# Mutating a nanobody against a DUF3786 domain-containing protein

The target, a DUF3786 domain-containing protein from Clostridia: MSEIFAEEIIRNKRKLEQAARQEDFYQIENDITKGYVVVKYETLGLEEIEIIDGRLTLLLPSHFKEMDPGLKAVKYPGPESPDWVYSNESGDVSITFTLEKGEIKPEEIPEVRDILAKELKRLYPSSAIEDKKTIGDKENSISLFSMDIPLIDGACYHLMFLREVKEGLLIGSFDCSIDEKKQWQQIMLQILETLRETVV

The starting nanobody, numbered sequentially along its chain: EVQLVESGGGLVQPGGSLRLSCAASGYNFSLIPMGWYRQAPGKGREFVAAIGLLRRTKYADSVKGRFTISRDNSKNTVYLQMNSLRAEDTAVYYCAADDFDDDDFDYWGQGTQVTVSS

Here is the predicted structure of the unmutated complex.
């Protein structure tokens, strides 16, 4: 048996392993109604949780927890700190919420989204504003956009979303590593549509 | 009619404090960027501080640590707390707001005089 034949077997095995990883990575259609999602090669169970001191409910990965206040103070110093931060254990996949009290009409929310996008573009001039749109229905209308923000050793996917709530405007963000963007992007669109105000 | 009205200016000794207010009317400015600029005699208008959504603030280097911008959305009002005032802070202070267009700031108040004098 020649060395060429053995090398071909090894090469074909590596191709199949790469295809299986690509198949797992790109071919898995995440449907949150199944109660789980897959990101890279990790299966994440989903739970409906109460957030923002019980004012809202949202379907989230069950391992997301409200961030420890000490870690939050380090990661989000100063007055720009979000009101609530939920993340995985390492804090590198996170969702945040800030309540901006004040009168807001539903038709004004896309305009506020555009202002926020302009502010972020000034901070990250090399990044483009992407996926500007409004999703959801009459009871849960969400205006959103995203940016890929460069980091020292890579980039992150930064999704901003805005929704009317009883007391004003809920502004949220989702962040993950850029290499998880494709999967999280579709997962987050589904998750955001589960956001509901708790009846008070 | 959109109006921005500054108040709180005056005469103060070096090391003193003042709090400027900017009341907005004629439009809902609660959810748009607002800021403060100043102009000393014979000089151009200079950026001082701005506050945007999510409590994002920006300060000129010359005022960092001494001045604090804040807003009260229930009153449609922006404040500038000025501490440790110096003679070089003497200027007319203007409130400004962004109106959703591409310009940095589109609405301006009439200004309030701040004089720091020994």
């Amino acid at each position: 048996m020649s060395e060429i034949f053995a090398e071909e077997i090894i090469r074909n095995k590596r191709k199949l392993e790469q295809a299986a990883r690509q198949e797992d990575f790109y071919q898995i259609e995440n449907d949150i109604t199944k109660g789980y999602v897959v990101v890279k090669y990790e299966t994440l169970g989903l739970e409906e949780i109460e957030i923002i001191d019980g004012r809202l409910t949202l379907l989230l990965p069950s391992h997301f927890k409200e961030m420890d206040p000490g870690l939050k103070a380090v990661k989000y110093p100063g007055p720009e700190s979000p009101d609530w931060v939920y993340s995985n254990e390492s804090g590198d996949v996170s969702i945040t919420f800030t309540l901006e009290k004040g009168e807001i009409k539903p038709e004004e929310i896309p305009e506020v989204r555009d202002i926020l996008a302009k502010e972020l573009k000034r901070l990250y001039p090399s990044s483009a504003i992407e996926d500007k749109k409004t999703i959801g229905d009459k009871e849960n209308s969400i205006s959103l956009f995203s940016m890929d923000i460069p980091l020292i050793d890579g980039a992150c996917y930064h999704l901003m979303f805005l929704r009317e709530v009883k007391e004003g405007l809920l502004i949220g963000s989702f962040d993950c590593s850029i290499d998880e963007k494709k999967q999280w992007q579709q997962i987050m669109l589904q998750i955001l549509e589960t956001l509901r105000e708790t009846v008070v | 009619e959109v109006q921005l009205v500054e108040s709180g200016g005056g005469l103060v000794q070096p090391g003193g404090s003042l709090r400027l207010s900017c009341a907005a009317s004629g439009y809902n400015f609660s959810l748009i960027p607002m800021g403060w600029y100043r102009q000393a005699p014979g000089k151009g208008r200079e950026f001082v501080a701005a506050i945007g959504l999510l409590r994002r603030t920006k300060y000129a280097d010359s005022v960092k640590g001494r001045f604090t911008i804040s807003r009260d959305n229930s009153k449609n009002t922006v404040y500038l707390q000025m501490n440790s005032l110096r003679a070089e802070d003497t200027a007319v202070y203007y409130c400004a707001a962004d109106d959703f267009d591409d310009d940095d700031f589109d609405y301006w108040g009439q200004g309030t005089q701040v004089t720091v004098s020994s």

Every structure and effect here comes from comparing computed models of the complex, and none is measured.

## G52S + R56I

Does predicted binding go up, down or stay flat after G52S + R56I? Down. In the template, the best design so far, CDR2's Gly52 grazes the target's Glu119, while Arg56 rests against its Glu80 and Leu120. The new design has no reliable pose, so contacts cannot tell us which mutation hurts.

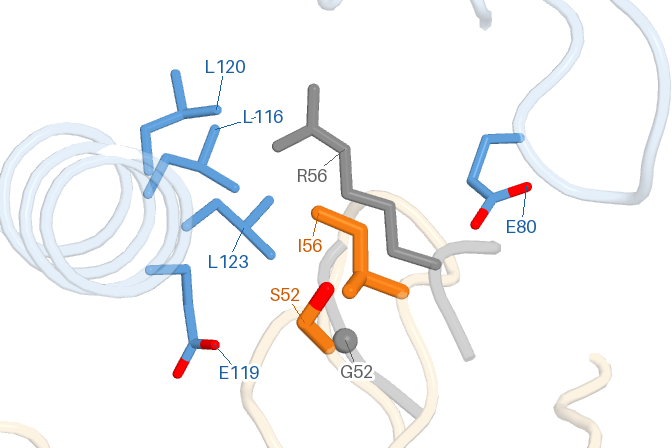
G52S + R56I near Glu80, Glu119 and Leu120, with old side chains gray, new ones orange and target residues blue. Here and below, any dashes link polar atoms that lie close in one sampled model; the text follows the consensus of the predictions, so the two can differ.

## L53M + R56E

Hypothetically, would L53M + R56E make this nanobody better or worse at binding? Worse, the prediction says. CDR2's Leu53 ordinarily lies against the target's Leu116 and Ile171. Glutamate at 56 might repel the target's Glu80, but the docking is too uncertain to confirm that or to judge the methionine.

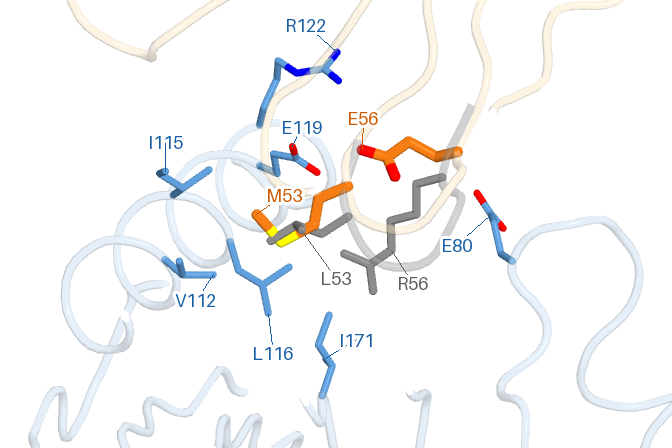
L53M + R56E near target Glu80, Leu116 and Ile171.

## Y27E + L54V

Is Y27E + L54V likely to make the nanobody stickier? No, likely less sticky. CDR1's Tyr27 only brushes the target's Glu111, whereas CDR2's Leu54 meets its Thr98 and Ile171 and makes a backbone hydrogen bond to Glu100. Added charge or shortened reach could matter, but no convincing pose emerges.

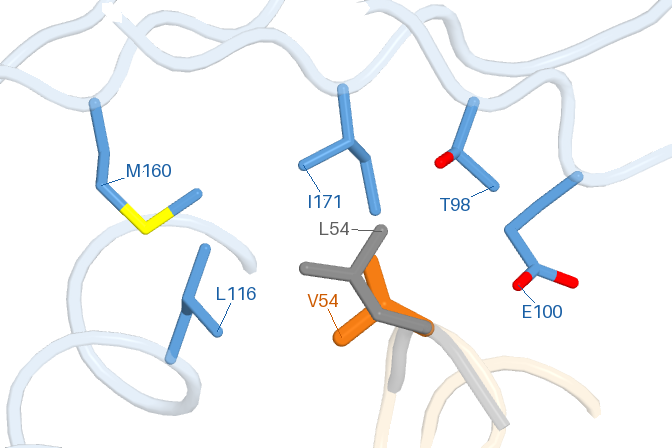
L54V near target Thr98, Glu100 and Ile171.

## L31A + I32M

Up, down or flat: predicted binding after L31A + I32M? Roughly flat. In CDR1, Leu31 covers the target's Ile104, Val112 and Leu169, of which alanine keeps only Val112. Methionine gives up Ile32's faint touch on target Ile115. Perhaps rearrangement compensates: the target's Glu100 loses its bond to the nanobody's Leu54 but gains Arg55 and Asn73 as partners. The template stays.

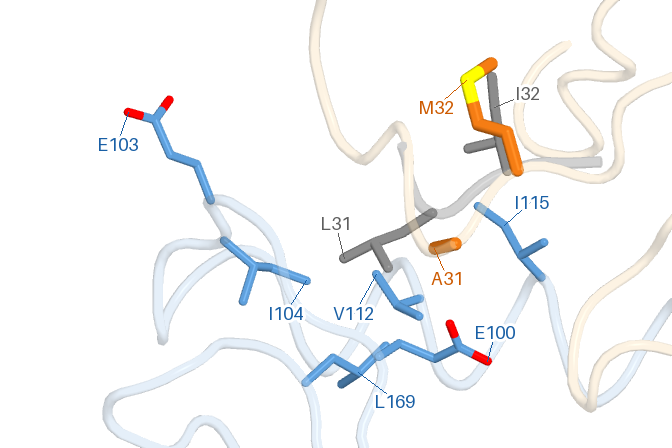
L31A + I32M near target Ile104, Val112, Ile115 and Leu169.

## S30F

Would S30F be expected to improve binding or worsen it? Improve it. CDR1's Ser30 has no lasting contact, but phenylalanine settles against the target's Glu100, Gly102, Ile104 and Leu169. The ring plausibly buries greasy surface that a small, polar serine cannot.

CDR2 adjusts too. Leu53 leaves target Ile171, Leu54 trades Thr98 and its Glu100 bond for Leu116, and Arg55 gains a salt bridge to Glu100 and a hydrogen bond to the target's Leu99 backbone. This design becomes the template.

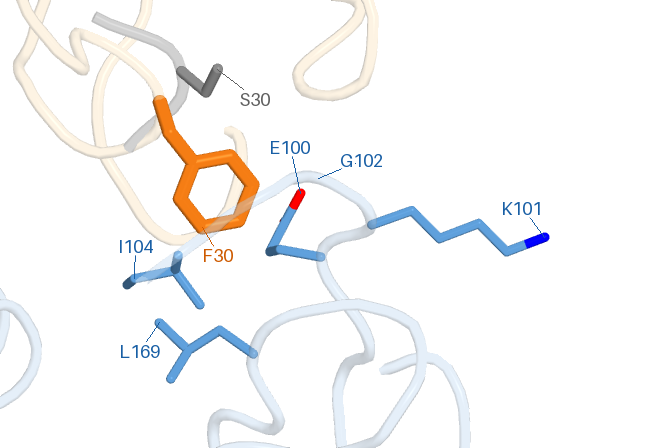
S30F near target Glu100, Gly102, Ile104 and Leu169.

## L31P + G52D

Is L31P + G52D likely to make the nanobody stickier? No, the model expects a looser hold. Proline keeps Leu31's contact with the target's Val112 and adds Ile115. Asp52, however, puts negative charge beside target Glu119, and the nanobody's Arg56 loses its salt bridge to Glu80. Repulsion is a reasonable suspect, though proline may contribute.

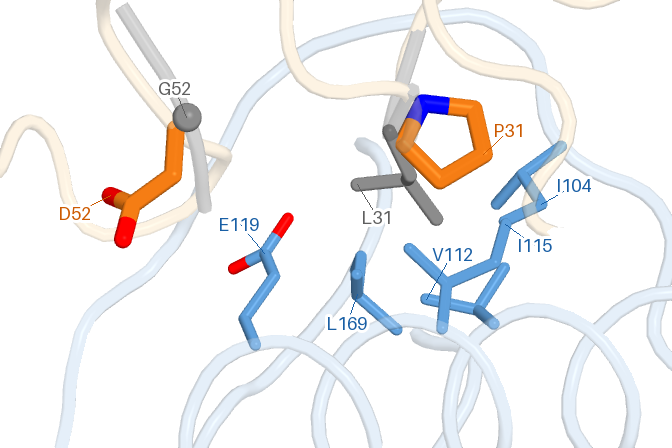
L31P + G52D near target Val112, Ile115 and Glu119.

## L53K + L54N

Which way does predicted binding move after L53K + L54N? Sharply down. Between them, the template's leucines cover the target's Ile115, Leu116 and Ile171. Charged and polar replacements probably suit this oily patch poorly, although the design yields no trustworthy pose to inspect.

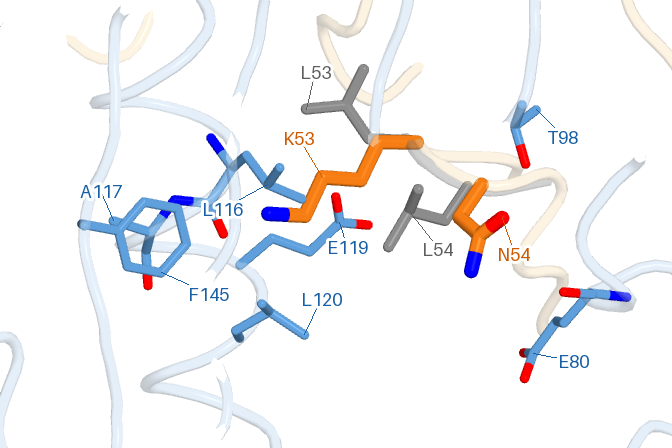
L53K + L54N, laid onto the earlier design's pose, near target Leu116, Glu119 and Leu120.

## L54G

Hypothetically, is the nanobody a better or worse binder with L54G? Worse, by prediction. Leu54 nestles against the target's Leu116 and Ile171, while glycine merely skims Glu80. This mutation stands alone, so position 54 itself matters, probably through hydrophobic packing, though glycine may also loosen the loop.

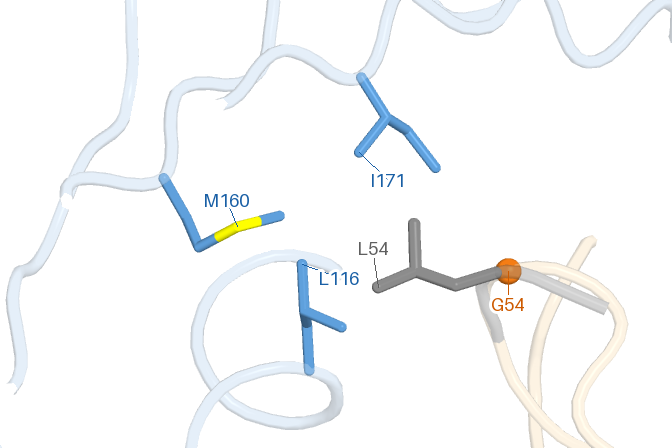
L54G near target Leu116, Met160 and Ile171.

## L53W

Is L53W likely to tighten the grip? No, likely to weaken it. Leu53 touches the target's Ile115 and Leu116, whereas tryptophan spreads over Leu116, Glu119, Leu120 and Met160. The nanobody's Leu54 loses Leu116, so the large ring may be displacing its neighbor. Wider contact need not mean better fit.

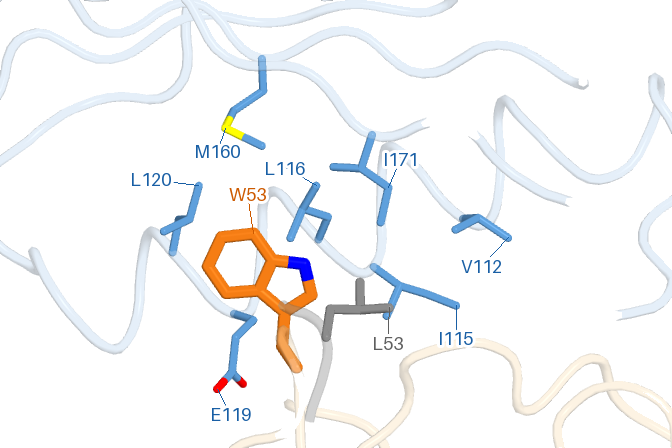
L53W near target Leu116, Glu119, Leu120 and Met160.

## N28F

Up, down or flat: modelled binding after N28F? Down. CDR1's Asn28 hydrogen-bonds to the backbone of the target's Glu103. Phenylalanine cannot make that side-chain bond and lies against target Glu108 and Glu111 instead, presumably poor company for a greasy ring.

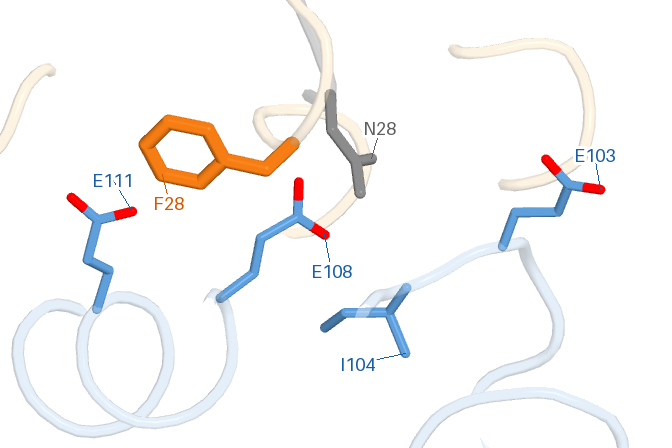
N28F near target Glu103, Glu108 and Glu111.

## D101Q

Would D101Q make predicted binding better or worse? Neither, to any clear degree. Aspartate and glutamine at this CDR3 position both only graze the target's Lys118, suggesting that the charge contributes little. The template is unchanged.

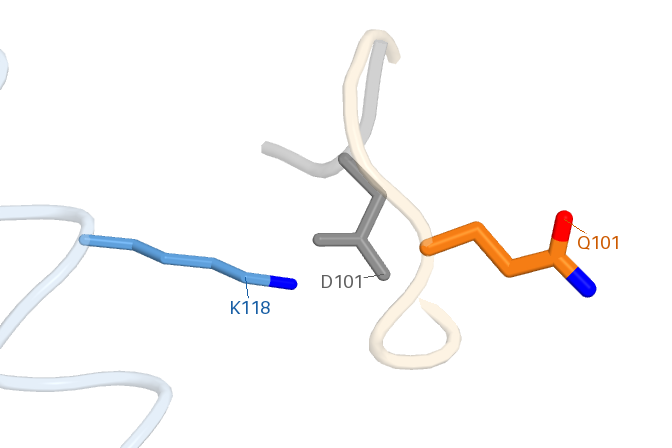
D101Q near target Lys118.

## P33A + R56I

Is P33A + R56I likely to make the nanobody stickier? Yes, likely much stickier. CDR1's Pro33 lightly touches the target's Ile115 and Glu119, and alanine makes no consistent contact. Isoleucine gives up Arg56's packing and its Glu80 salt bridge, only brushing target Glu80, Glu119 and Leu123.

Those local changes don't explain the gain, so the loops may be reseating. The nanobody's Leu31 gains target Glu111 and Ile115, and Leu54 leaves Ile171 and forms a backbone hydrogen bond to Glu119, although the Asn28 bond to target Glu103 and the Arg55 bridge to Asp83 disappear. R56I fared poorly alongside G52S, so context seems to matter, and neither mutation earns sole credit. Both enter the template.

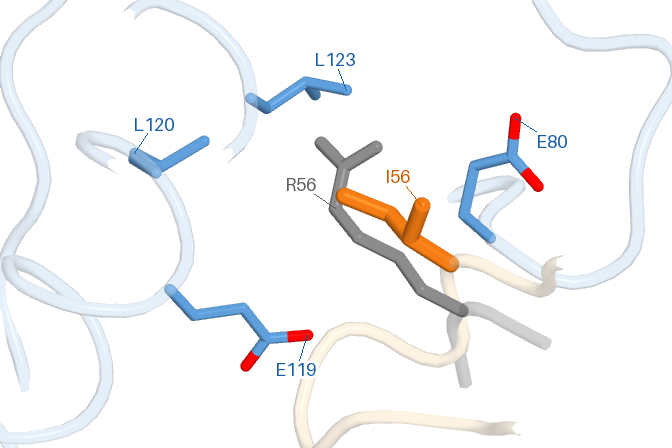
R56I near target Glu80, Glu119, Leu120 and Leu123.

## L53K + L54I

Does predicted binding rise, fall or hold after L53K + L54I? It falls steeply. Both template leucines now touch the target's Leu116 and make backbone hydrogen bonds to Glu119, with Leu54 also reaching Leu120 and Met160. No dependable pose remains. Lysine at 53 is a suspect again, but it is never tested alone.

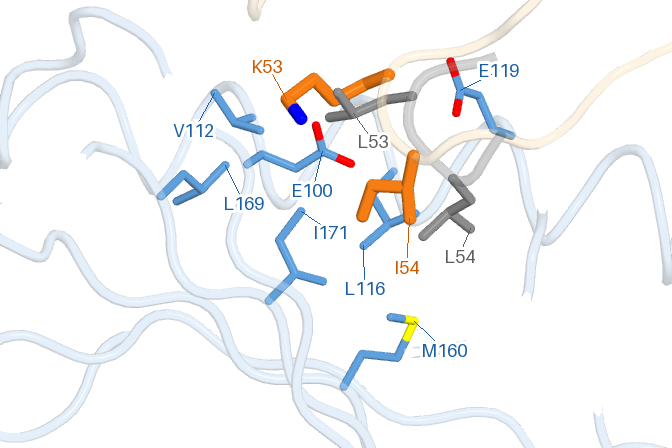
L53K + L54I near target Leu116, Glu119 and Met160.

## I56V + T57N

Hypothetically, would I56V + T57N help binding or hurt it? The model says it hurts badly. In CDR2, valine sits against the target's Leu123, which isoleucine only grazes, and Asn57 skims target Pro79 just as threonine does. CDR3's Asp102 loses its backbone hydrogen bond to target Arg122, but these contacts hardly explain so large a drop.

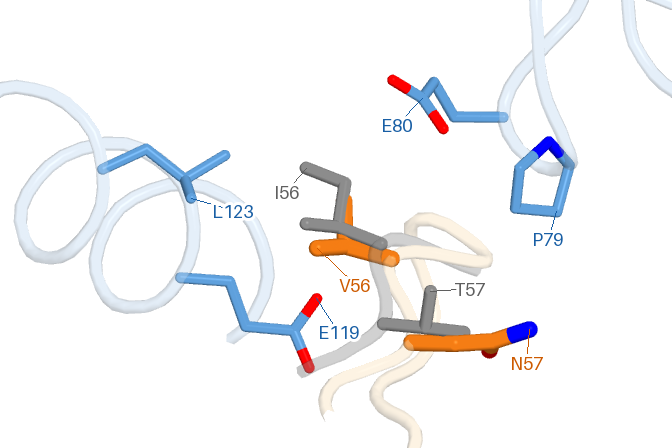
I56V + T57N near target Pro79, Glu80 and Leu123.

## D98R

Is D98R likely to make the nanobody stickier? No, likely far less sticky. CDR3's Asp98 forms a salt bridge with the target's Arg122, and arginine sets two positive charges together instead. Repulsion probably dislodges the loop: Phe100 loses target Lys118 and Arg122, and Asp102 loses its bond to Arg122.

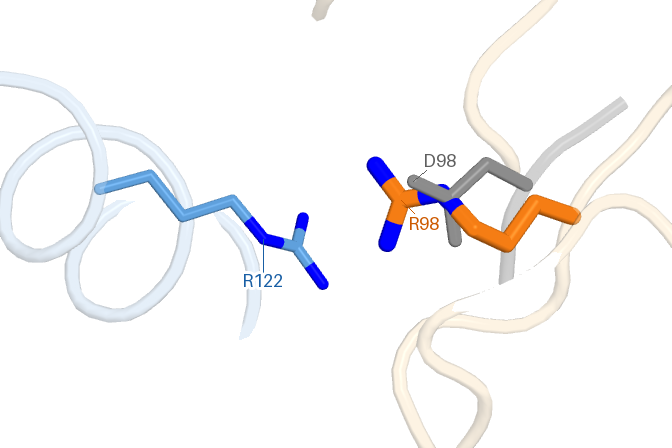
D98R near target Arg122.

## R55K + F100P

Up, down or flat: predicted binding after R55K + F100P? Down. Lysine preserves Arg55's salt bridge to the target's Glu100 but drops its Glu80 contact. CDR3's Phe100 spans target Ile115, Lys118, Glu119 and Arg122, with a backbone hydrogen bond to Lys118, and proline retains only Ile115. The nanobody's Asp98 and Asp102 also release Arg122. Losing the ring looks the likelier cause, though the mutations are not separated.

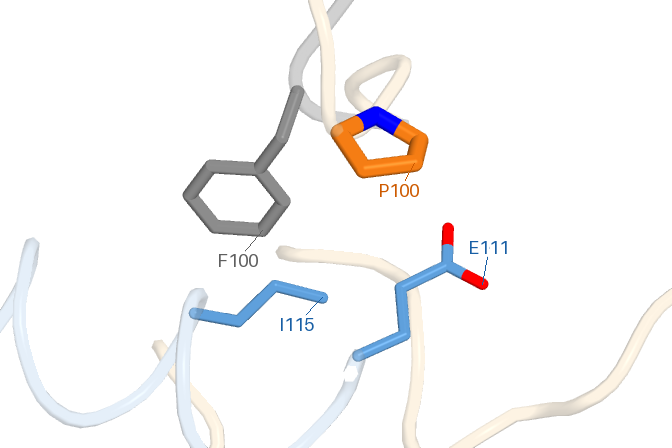
F100P, with the old binder laid onto the new pose, near target Glu111 and Ile115.

## L31H + L53Y

Would L31H + L53Y be expected to make a better binder or a worse one? Much worse. Leu31 lies along the target's Glu111, Val112 and Ile115, and Leu53 against its Leu116. Rigid rings bearing polar atoms may fit this helix face badly, but without a credible pose that remains a guess.

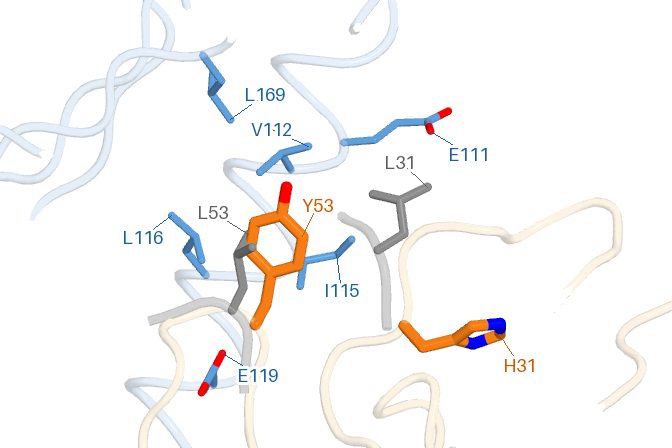
L31H + L53Y near target Glu111, Val112, Ile115 and Leu116.

## What the target asks of a binder

The best design carries S30F + P33A + R56I and is predicted to bind far better than the start, with a confidently modelled interface: EVQLVESGGGLVQPGGSLRLSCAASGYNFFLIAMGWYRQAPGKGREFVAAIGLLRITKYADSVKGRFTISRDNSKNTVYLQMNSLRAEDTAVYYCAADDFDDDDFDYWGQGTQVTVSS

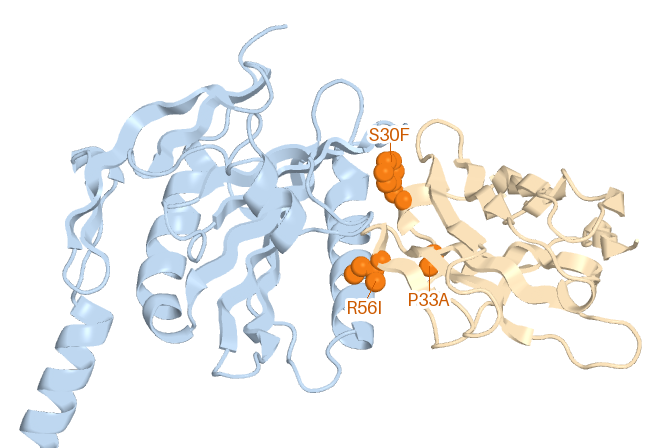
The final complex, with the target pale blue, the binder pale orange and the mutated side chains as orange spheres.

The predictions favor hydrophobic side chains at the center. The nanobody's Phe30 covers the target's Ile104, Val112 and Leu169, while Leu53 and Leu54 share its Leu116 and make backbone hydrogen bonds to Glu119. Every design that replaces either leucine fares worse. Leu31 lies on the same helix, though an early design tolerates alanine there. Ala33 and Ile56 are favored as a pair, apparently for indirect reasons.

Around that center, the models favor complementary polar groups: Asn28 hydrogen-bonding to target Glu108, Arg55 and framework Asn73 engaging target Glu100, and framework Ser74 meeting target Lys101. In CDR3, Phe100 lies along the helix while Asp98, Asp102 and Asp103 gather around the target's Arg122.

The predictions argue against positive charge at 98, a greasy ring at 28, tryptophan at 53 and glycine at 54. Less certainly, since the evidence comes from paired mutations, they also disfavor acids at 52 or 56, lysine at 53 and proline at 100.